# Substitutions in a nanobody against a nucleotidyl transferase domain

The target is a polymerase nucleotidyl transferase domain-containing protein from the bacterial candidate phyla. The sequence may represent just one domain.

Target sequence: MKTIFENKKQLEEFCEDNDISYLGLFGSYARGEEKKKSDIDILVDFNKTKSLFEIADTQIFLEKSTGKPVDLVLKDCVKPELKPYIQKDLITLYEKR

Starting nanobody: QVQLQESGGGLVQAGGSLRLSCAASGQTDGIEVMGWFRQAPGKEREFVALIYLGDGSTYYADSVQGRFTISRDNAETTVYLQMNSLKPEDTAVYYCAAVRNDSPRGLRLTTYWGQGTQVTVSS

Backbone model:
Amino acid sequence: MKTIFENKKQLEEFCEDNDISYLGLFGSYARGEEKKKSDIDILVDFNKTKSLFEIADTQIFLEKSTGKPVDLVLKDCVKPELKPYIQKDLITLYEKR
Amino acid sequence: QVQLQESGGGLVQAGGSLRLSCAASGQTDGIEVMGWFRQAPGKEREFVALIYLGDGSTYYADSVQGRFTISRDNAETTVYLQMNSLKPEDTAVYYCAAVRNDSPRGLRLTTYWGQGTQVTVSS
Repeated sequence: MKTIFENKKQLEEFCEDNDISYLGLFGSYARGEEKKKSDIDILVDFNKTKSLFEIADTQIFLEKSTGKPVDLVLKDCVKPELKPYIQKDLITLYEKR
Repeated sequence: QVQLQESGGGLVQAGGSLRLSCAASGQTDGIEVMGWFRQAPGKEREFVALIYLGDGSTYYADSVQGRFTISRDNAETTVYLQMNSLKPEDTAVYYCAAVRNDSPRGLRLTTYWGQGTQVTVSS
């Protein structure tokens, strides 16, 4: 799959331009079990406060770049019951040092 | 599907006031935030104000802080922008916007836009 996730320079520029401190892939795409209609599951953290309008813009860019629907999960808002499922599959795509 | 209808734009003298309204219709039950953006000729669309429908928290761009007030009708999915002490620099097309979330456990966000209403502030 050729996406922004496989172009590390482009991904770094996108993350810095959008105040992203962490971006991770989980779910079926992280496991290589995705179907044609599968959504891309993304764990995200920001290094500054973002409105829902700004988060929506980030999501739209990811959807256009991948050609697939994207579900975002905010790292600080992960419910305890979801943590094991995310951690099991998590692949770090970007992490600010 | 969400439809947004703005009203209240027009021509006003500098120092004057206008009140914009935006009524949302359709699948409004998932709307989490509504707000106003504006675009002046030759410039990019910029944020003006927003209100979260859950807790009523409001946020403003620095350029309008203290002059503009966003509010909502608790019984309807309608938001208002009270614009006071208007300046020629406030001249723009004002767009209502809303973000709806379709995901129960995360964020699957869709942004909806109104058609815009012209505000012209003469000196």

The target's site combines helical residues (Leu52, Phe53, Ile55, Ala56, Gln59, Ile60, Leu82), strand residues Val70 to Leu74, and loop residues including Asp39 and Ser51. Numbering is sequential along each chain, not an antibody scheme. All structures and effects on binding are computed predictions, not measurements.

Every substitution is in the nanobody, and each variant is compared with the parent sequence, the best design so far. Initially, the nanobody's CDR1, CDR2 and framework Phe37 meet target Leu52 and Phe53, while CDR3 spans helix and strand.

## p.Leu107Trp/p.Arg108Ile

This CDR3 pair greatly reduces predicted binding. In the parent, Leu107 packs against target Leu52, Leu72 and Leu74 and shares a backbone hydrogen bond with Leu72, while Arg108 forms salt bridges with target Asp39 and Asp71. The variant has no reliable pose. Isoleucine cannot pair with these acids, but tryptophan may also contribute.

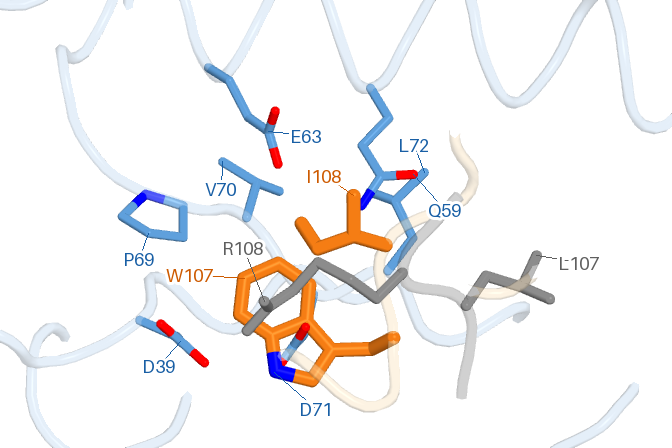
p.Leu107Trp/p.Arg108Ile overlaid on the parent pose, with old side chains gray, new ones orange, and target residues, including Asp39, Asp71 and Leu72, blue. Dashes in these pictures mark polar contacts in a single prediction; the discussion ignores those that don't recur across predictions.

## p.Val33Ile

The variant ranks far lower. Val33 in CDR1 rests against target Leu52 and Phe53, and one extra carbon leaves the model unable to place the nanobody confidently. This suggests a tight fit.

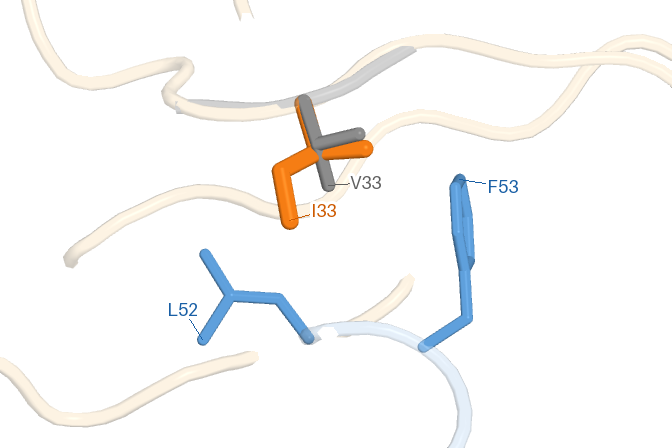
p.Val33Ile overlaid on the parent pose, beside target Leu52 and Phe53.

## p.Tyr52Asp/p.Leu107Phe

Together these are predicted to impair binding severely. The nanobody's Tyr52, in CDR2, covers target Leu52 and hydrogen-bonds to its backbone, a role that short, charged aspartate probably cannot fill. No dependable pose emerges, and the share due to Phe107 is unknown.

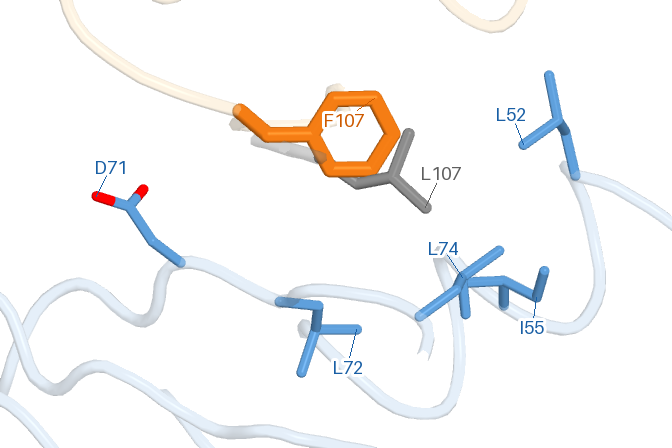
p.Leu107Phe overlaid on the parent pose, near target Leu52, Leu72 and Leu74.

## p.Leu50Tyr/p.Tyr52Arg

This CDR2 variant is predicted to bind worse. Tyr50 keeps leucine's contact with target Phe53 and adds Ser51, but Arg52 makes no stable contact, and nanobody Val99 loses target Ala56. Losing Tyr52's packing and hydrogen bond plausibly outweighs the gain.

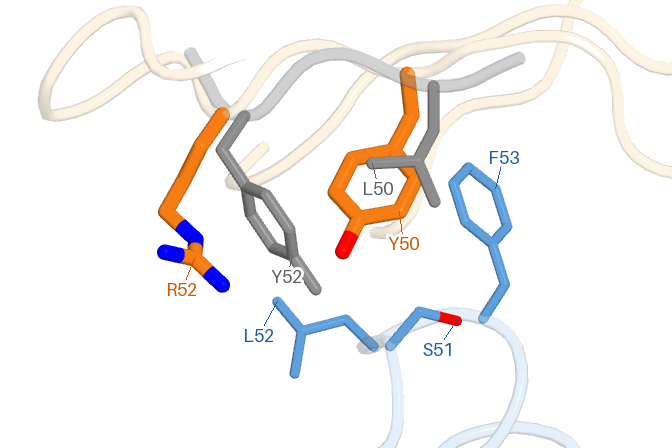
p.Leu50Tyr/p.Tyr52Arg with target Ser51, Leu52 and Phe53.

## p.Glu32Leu

Predicted binding is reduced. Both side chains at this CDR1 position touch target Leu52, so leucine brings no new partner. Meanwhile, nanobody Arg108 loses its salt bridge to target Asp71, an indirect change that may explain the decline.

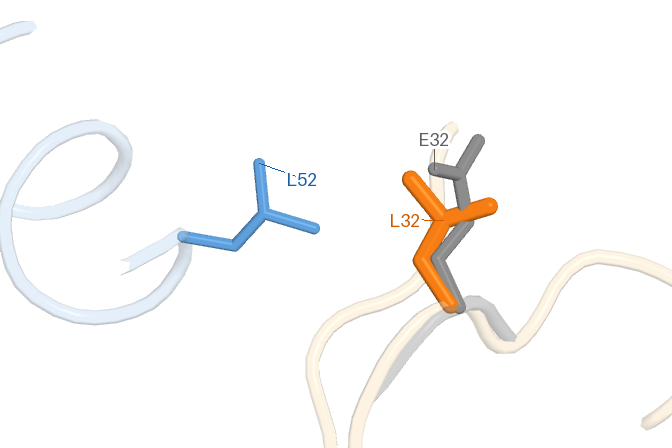
p.Glu32Leu next to target Leu52.

## p.Gly35Arg/p.Val99Thr

The pair ranks much lower. Gly35 in CDR1 only grazes target Phe53, while Val99 in CDR3 contacts Leu52, Phe53 and Ala56. The variant's pose is uncertain. Arginine may not fit in glycine's space, although threonine's effect cannot be separated.

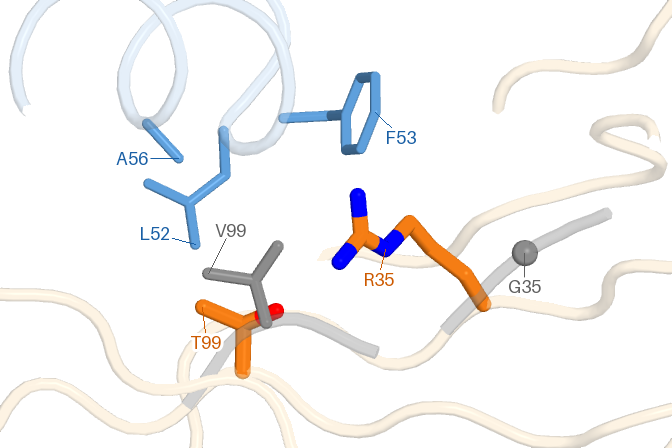
p.Gly35Arg/p.Val99Thr with target Leu52, Phe53 and Ala56.

## p.Gly35Trp

Predicted binding falls sharply. A large ring replaces the glycine bordering target Phe53, and no credible pose remains. This single substitution supports the inference that position 35 has little room.

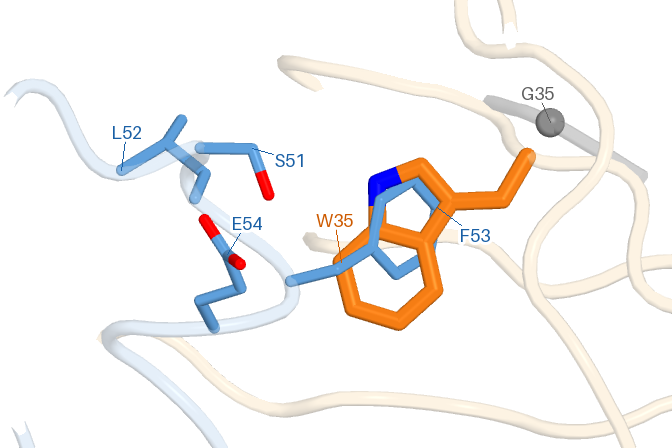
p.Gly35Trp overlaid on the parent pose, near target Ser51 to Glu54.

## p.Arg105Ile

Predicted binding is improved, and this variant becomes the parent sequence. Both residues at this CDR3 position only brush target Leu82, and nanobody Val99 loses target Ala56, so the contacts do not explain the gain. A nonpolar side chain may simply suit a leucine neighbour better.

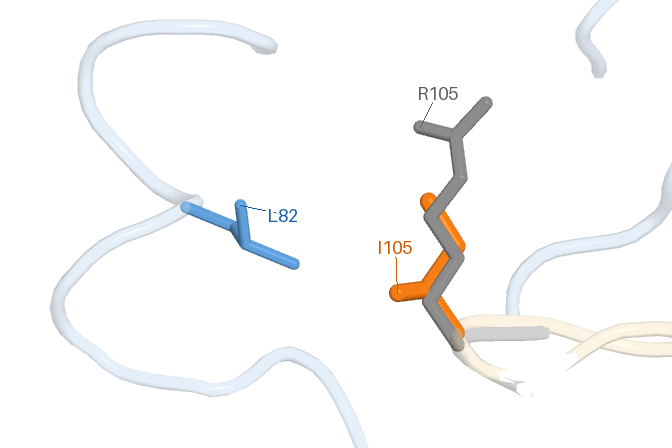
p.Arg105Ile near target Leu82.

## p.Met34Phe/p.Leu109Asn

The variant is predicted to bind far worse. Met34 in CDR1 hardly meets target Phe53, whereas Leu109 in CDR3 lies against Ile55 and Ala56 and hydrogen-bonds through its backbone to Gln59. No pose is trustworthy. Polar asparagine probably suits that patch poorly, though Phe34 could also disturb the nanobody's core.

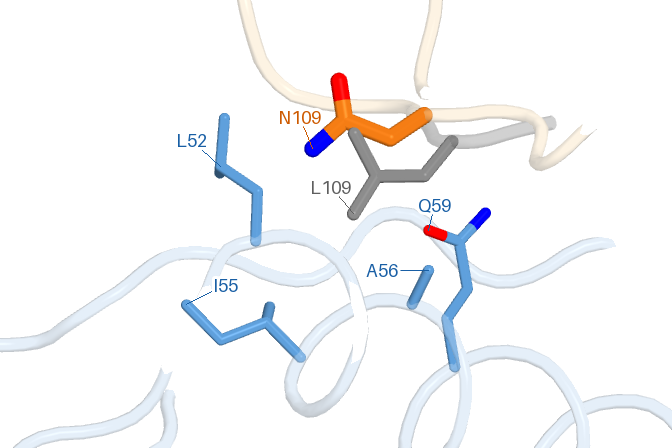
p.Leu109Asn with target Ile55, Ala56 and Gln59.

## p.Ala97Ser/p.Val99Glu

This CDR3 pair ranks higher and joins Ile105 in the parent sequence. Ser97 keeps alanine's contact with target Phe53. Glu99 reaches both Leu52 and Phe53, presumably through its methylene groups, whereas this parent's valine packs only against Phe53.

Elsewhere, Ile105 gains target Val73, Leu107 trades packing on target Leu72 for Ile55, and Thr111 leaves target Phe53. The loop may be better seated, but neither substitution can be credited alone.

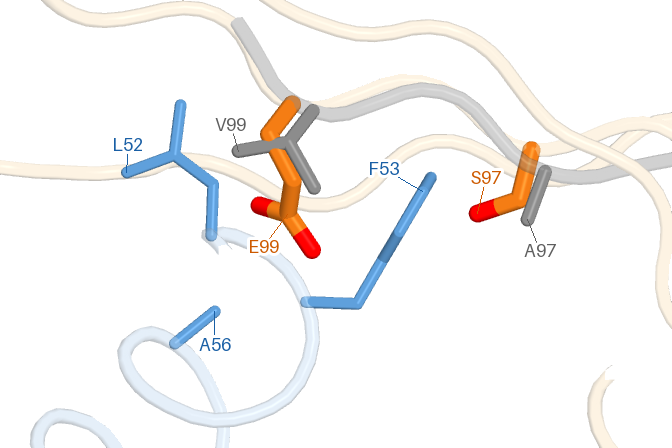
p.Ala97Ser/p.Val99Glu with target Leu52, Phe53 and Ala56.

## p.Asp29Ser

Predicted binding is essentially unchanged, and the parent is kept. Neither residue at this CDR1 position makes lasting target contact, which probably explains why the charge matters little.

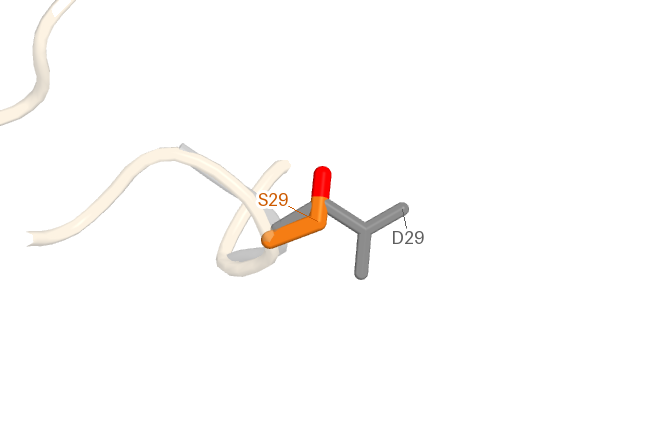
p.Asp29Ser, with no target residue close enough to draw.

## p.Ser97Asn/p.Leu109Tyr

These substitutions are predicted to impair binding greatly. Both enlarge packed side chains, Ser97 against target Phe53 and Leu109 against Ile55 and Ala56. The variant lacks a reliable pose, and either could fit poorly.

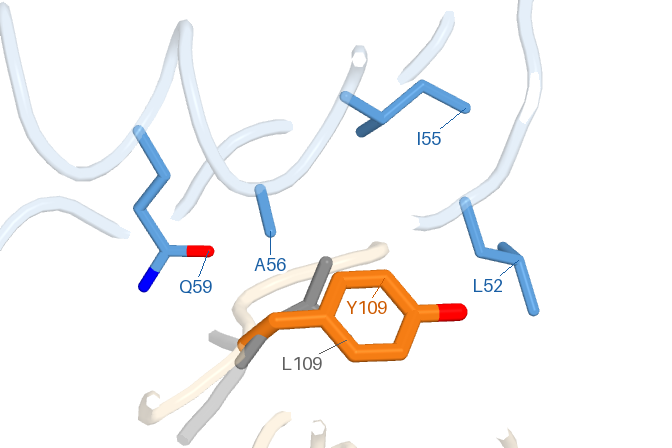
p.Leu109Tyr with target Leu52, Ile55, Ala56 and Gln59.

## p.Leu107Tyr

The variant ranks about level with the parent and is not adopted. Tyrosine preserves packing against target Leu52, Ile55 and Leu74 and the backbone bond to Leu72. Nanobody Arg108 loses its Asp71 salt bridge but gains packing against Asp39, and Leu109 gains target Leu52, changes that may offset each other. Position 107 can therefore hold an aromatic ring in this parent.

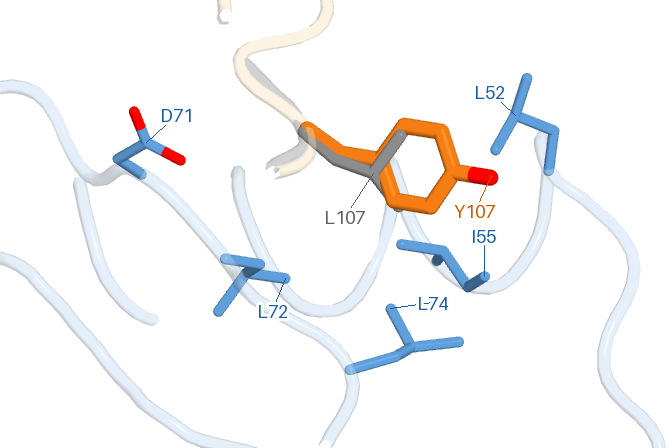
p.Leu107Tyr with target Leu52, Ile55, Leu72 and Leu74.

## p.Thr111Val

Predicted binding is greatly reduced. Thr111 in CDR3 only skims target Ala56 and Ile60, yet the similarly shaped valine leaves no convincing pose. Target contacts do not explain this; the hydroxyl may support the loop's conformation.

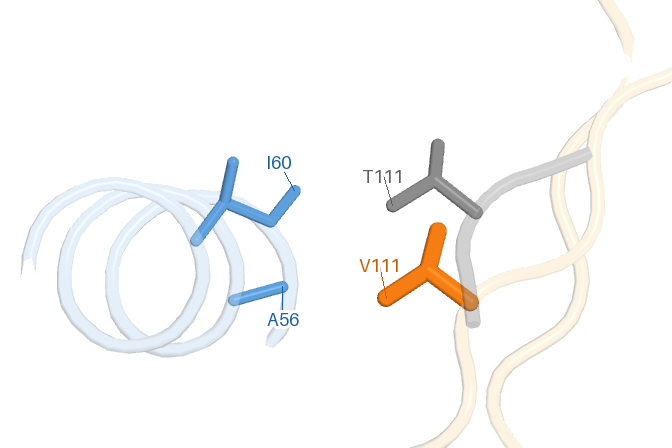
p.Thr111Val near target Ala56 and Ile60.

## p.Glu99Ala

This variant is predicted to bind worse. Alanine keeps target Phe53 but falls short of Leu52. Nanobody Ile105 loses target Val73, although Thr111 regains Phe53. Glutamate's reach appears useful here.

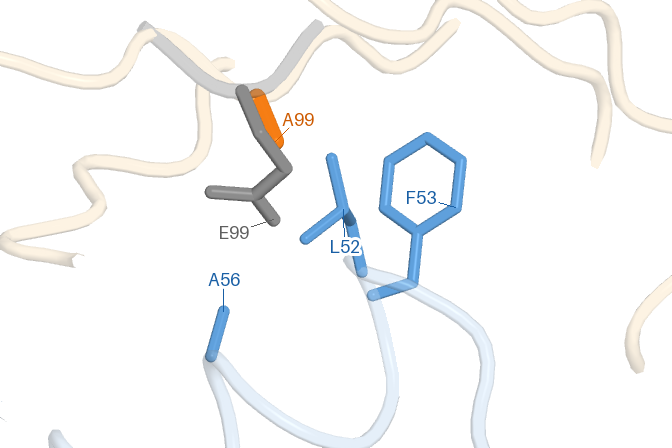
p.Glu99Ala with target Leu52, Phe53 and Ala56.

## p.Ser103Val/p.Leu107Phe

The combination ranks far lower. Ser103 in CDR3 has only marginal contact with target Asp71, while Leu107 packs between helix and strand. The pose becomes uncertain. Since Tyr107 is tolerated, ring size alone is an unlikely cause, and Val103 may distort the loop, but neither substitution is tested alone.

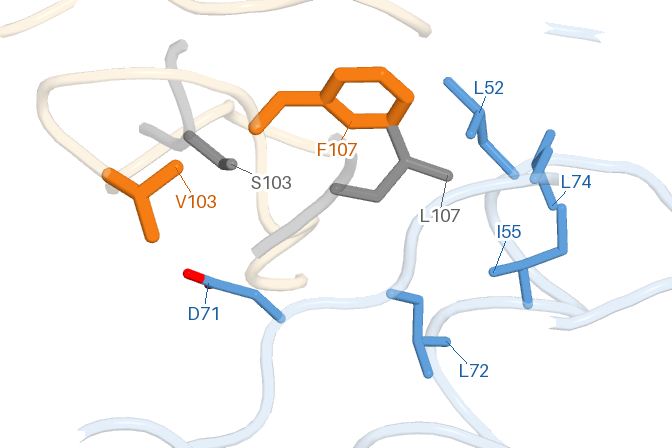
p.Ser103Val/p.Leu107Phe overlaid on the parent pose, near target Leu52, Asp71 and Leu74.

## p.Leu109Val

This substitution is predicted to impair binding heavily. Valine is shorter and branches nearer the backbone, so it may not cover target Ile55 and Ala56 as leucine does. No secure pose is found, suggesting that shape matters as well as hydrophobicity.

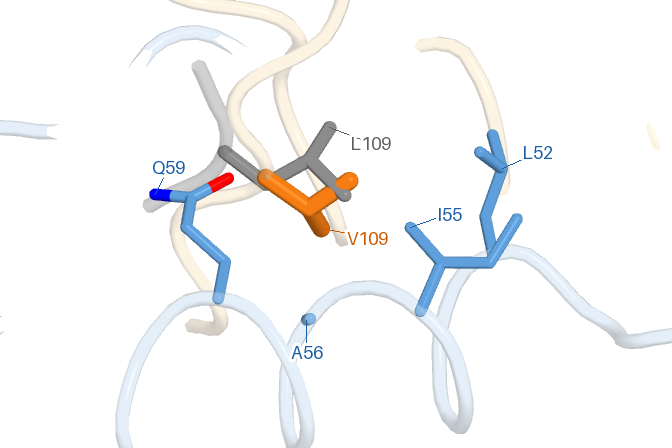
p.Leu109Val overlaid on the parent pose, beside target Ile55, Ala56 and Gln59.

## p.Ser103Gly/p.Thr111Lys

Predicted binding drops steeply. Both original residues are peripheral, Ser103 near target Asp71 and Thr111 near Ala56 and Ile60, yet no reliable pose remains. Losing threonine may suffice, as with Val111, although glycine could also loosen the loop.

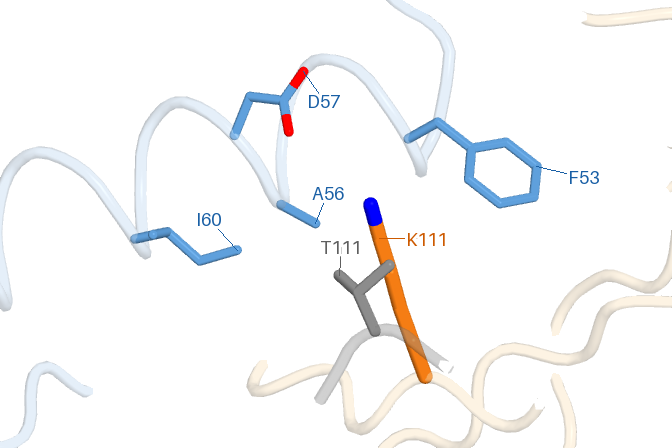
p.Thr111Lys with target Phe53, Ala56, Asp57 and Ile60.

## p.Val33Ala/p.Glu99Leu

The variant is predicted to bind much worse. Leu99 retains glutamate's contacts with target Leu52 and Phe53, and nanobody Leu109 gains Leu52. Ala33, however, loses Phe53 and scarcely reaches Leu52. That gap is a plausible cause, though Leu99 may contribute.

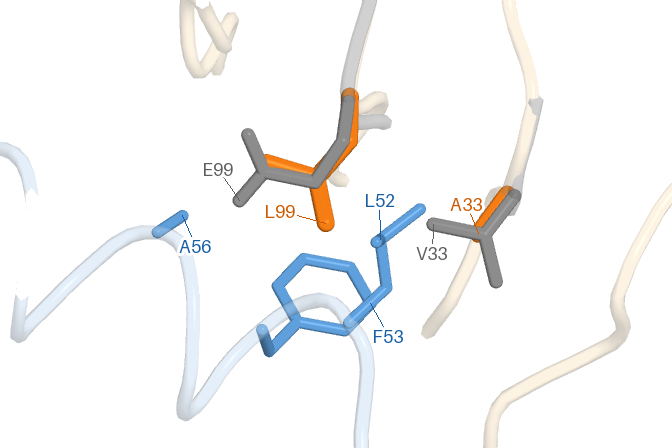
p.Val33Ala/p.Glu99Leu with target Leu52, Phe53 and Ala56.

## The resulting design

The best design carries p.Ala97Ser/p.Val99Glu/p.Arg105Ile. It is predicted to bind far better than the starting nanobody, with moderate confidence in the modelled interface.

Final sequence: QVQLQESGGGLVQAGGSLRLSCAASGQTDGIEVMGWFRQAPGKEREFVALIYLGDGSTYYADSVQGRFTISRDNAETTVYLQMNSLKPEDTAVYYCSAERNDSPIGLRLTTYWGQGTQVTVSS

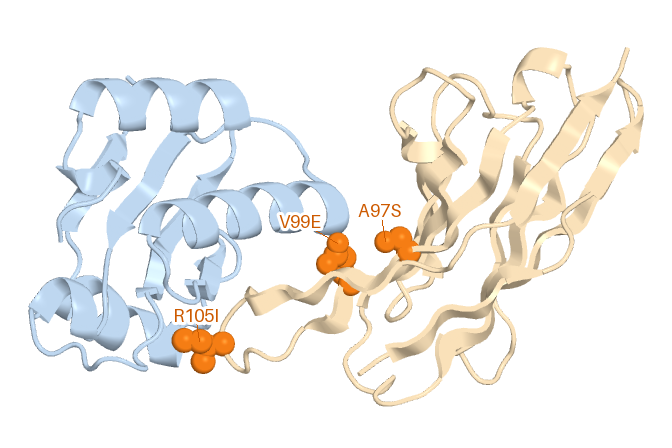
The final complex, with the target pale blue, the nanobody pale orange and the substituted side chains as orange spheres.

## What this target wants from a binder

The predictions favor a close fit around target Leu52 and Phe53, supplied by nanobody Glu32, Val33, Phe37, Leu50, Tyr52, Ser97 and Glu99. Position 33 appears to need valine's size, position 52 a ring that also hydrogen-bonds, and position 99 more reach than alanine offers.

Along the rest of CDR3, they favor nonpolar Ile105 against target Val73 and Leu82, leucine or tyrosine at 107 with its backbone bonded to target Leu72, positively charged Arg108 beside target Asp39 and Asp71, and Leu109 against target Ile55 and Ala56.

They argue against bulk at nanobody Gly35, resizing Val33 or Leu109, and replacing Glu32 with leucine or Thr111 with valine. Even conservative substitutions can sharply reduce predicted binding, including at positions with little direct target contact.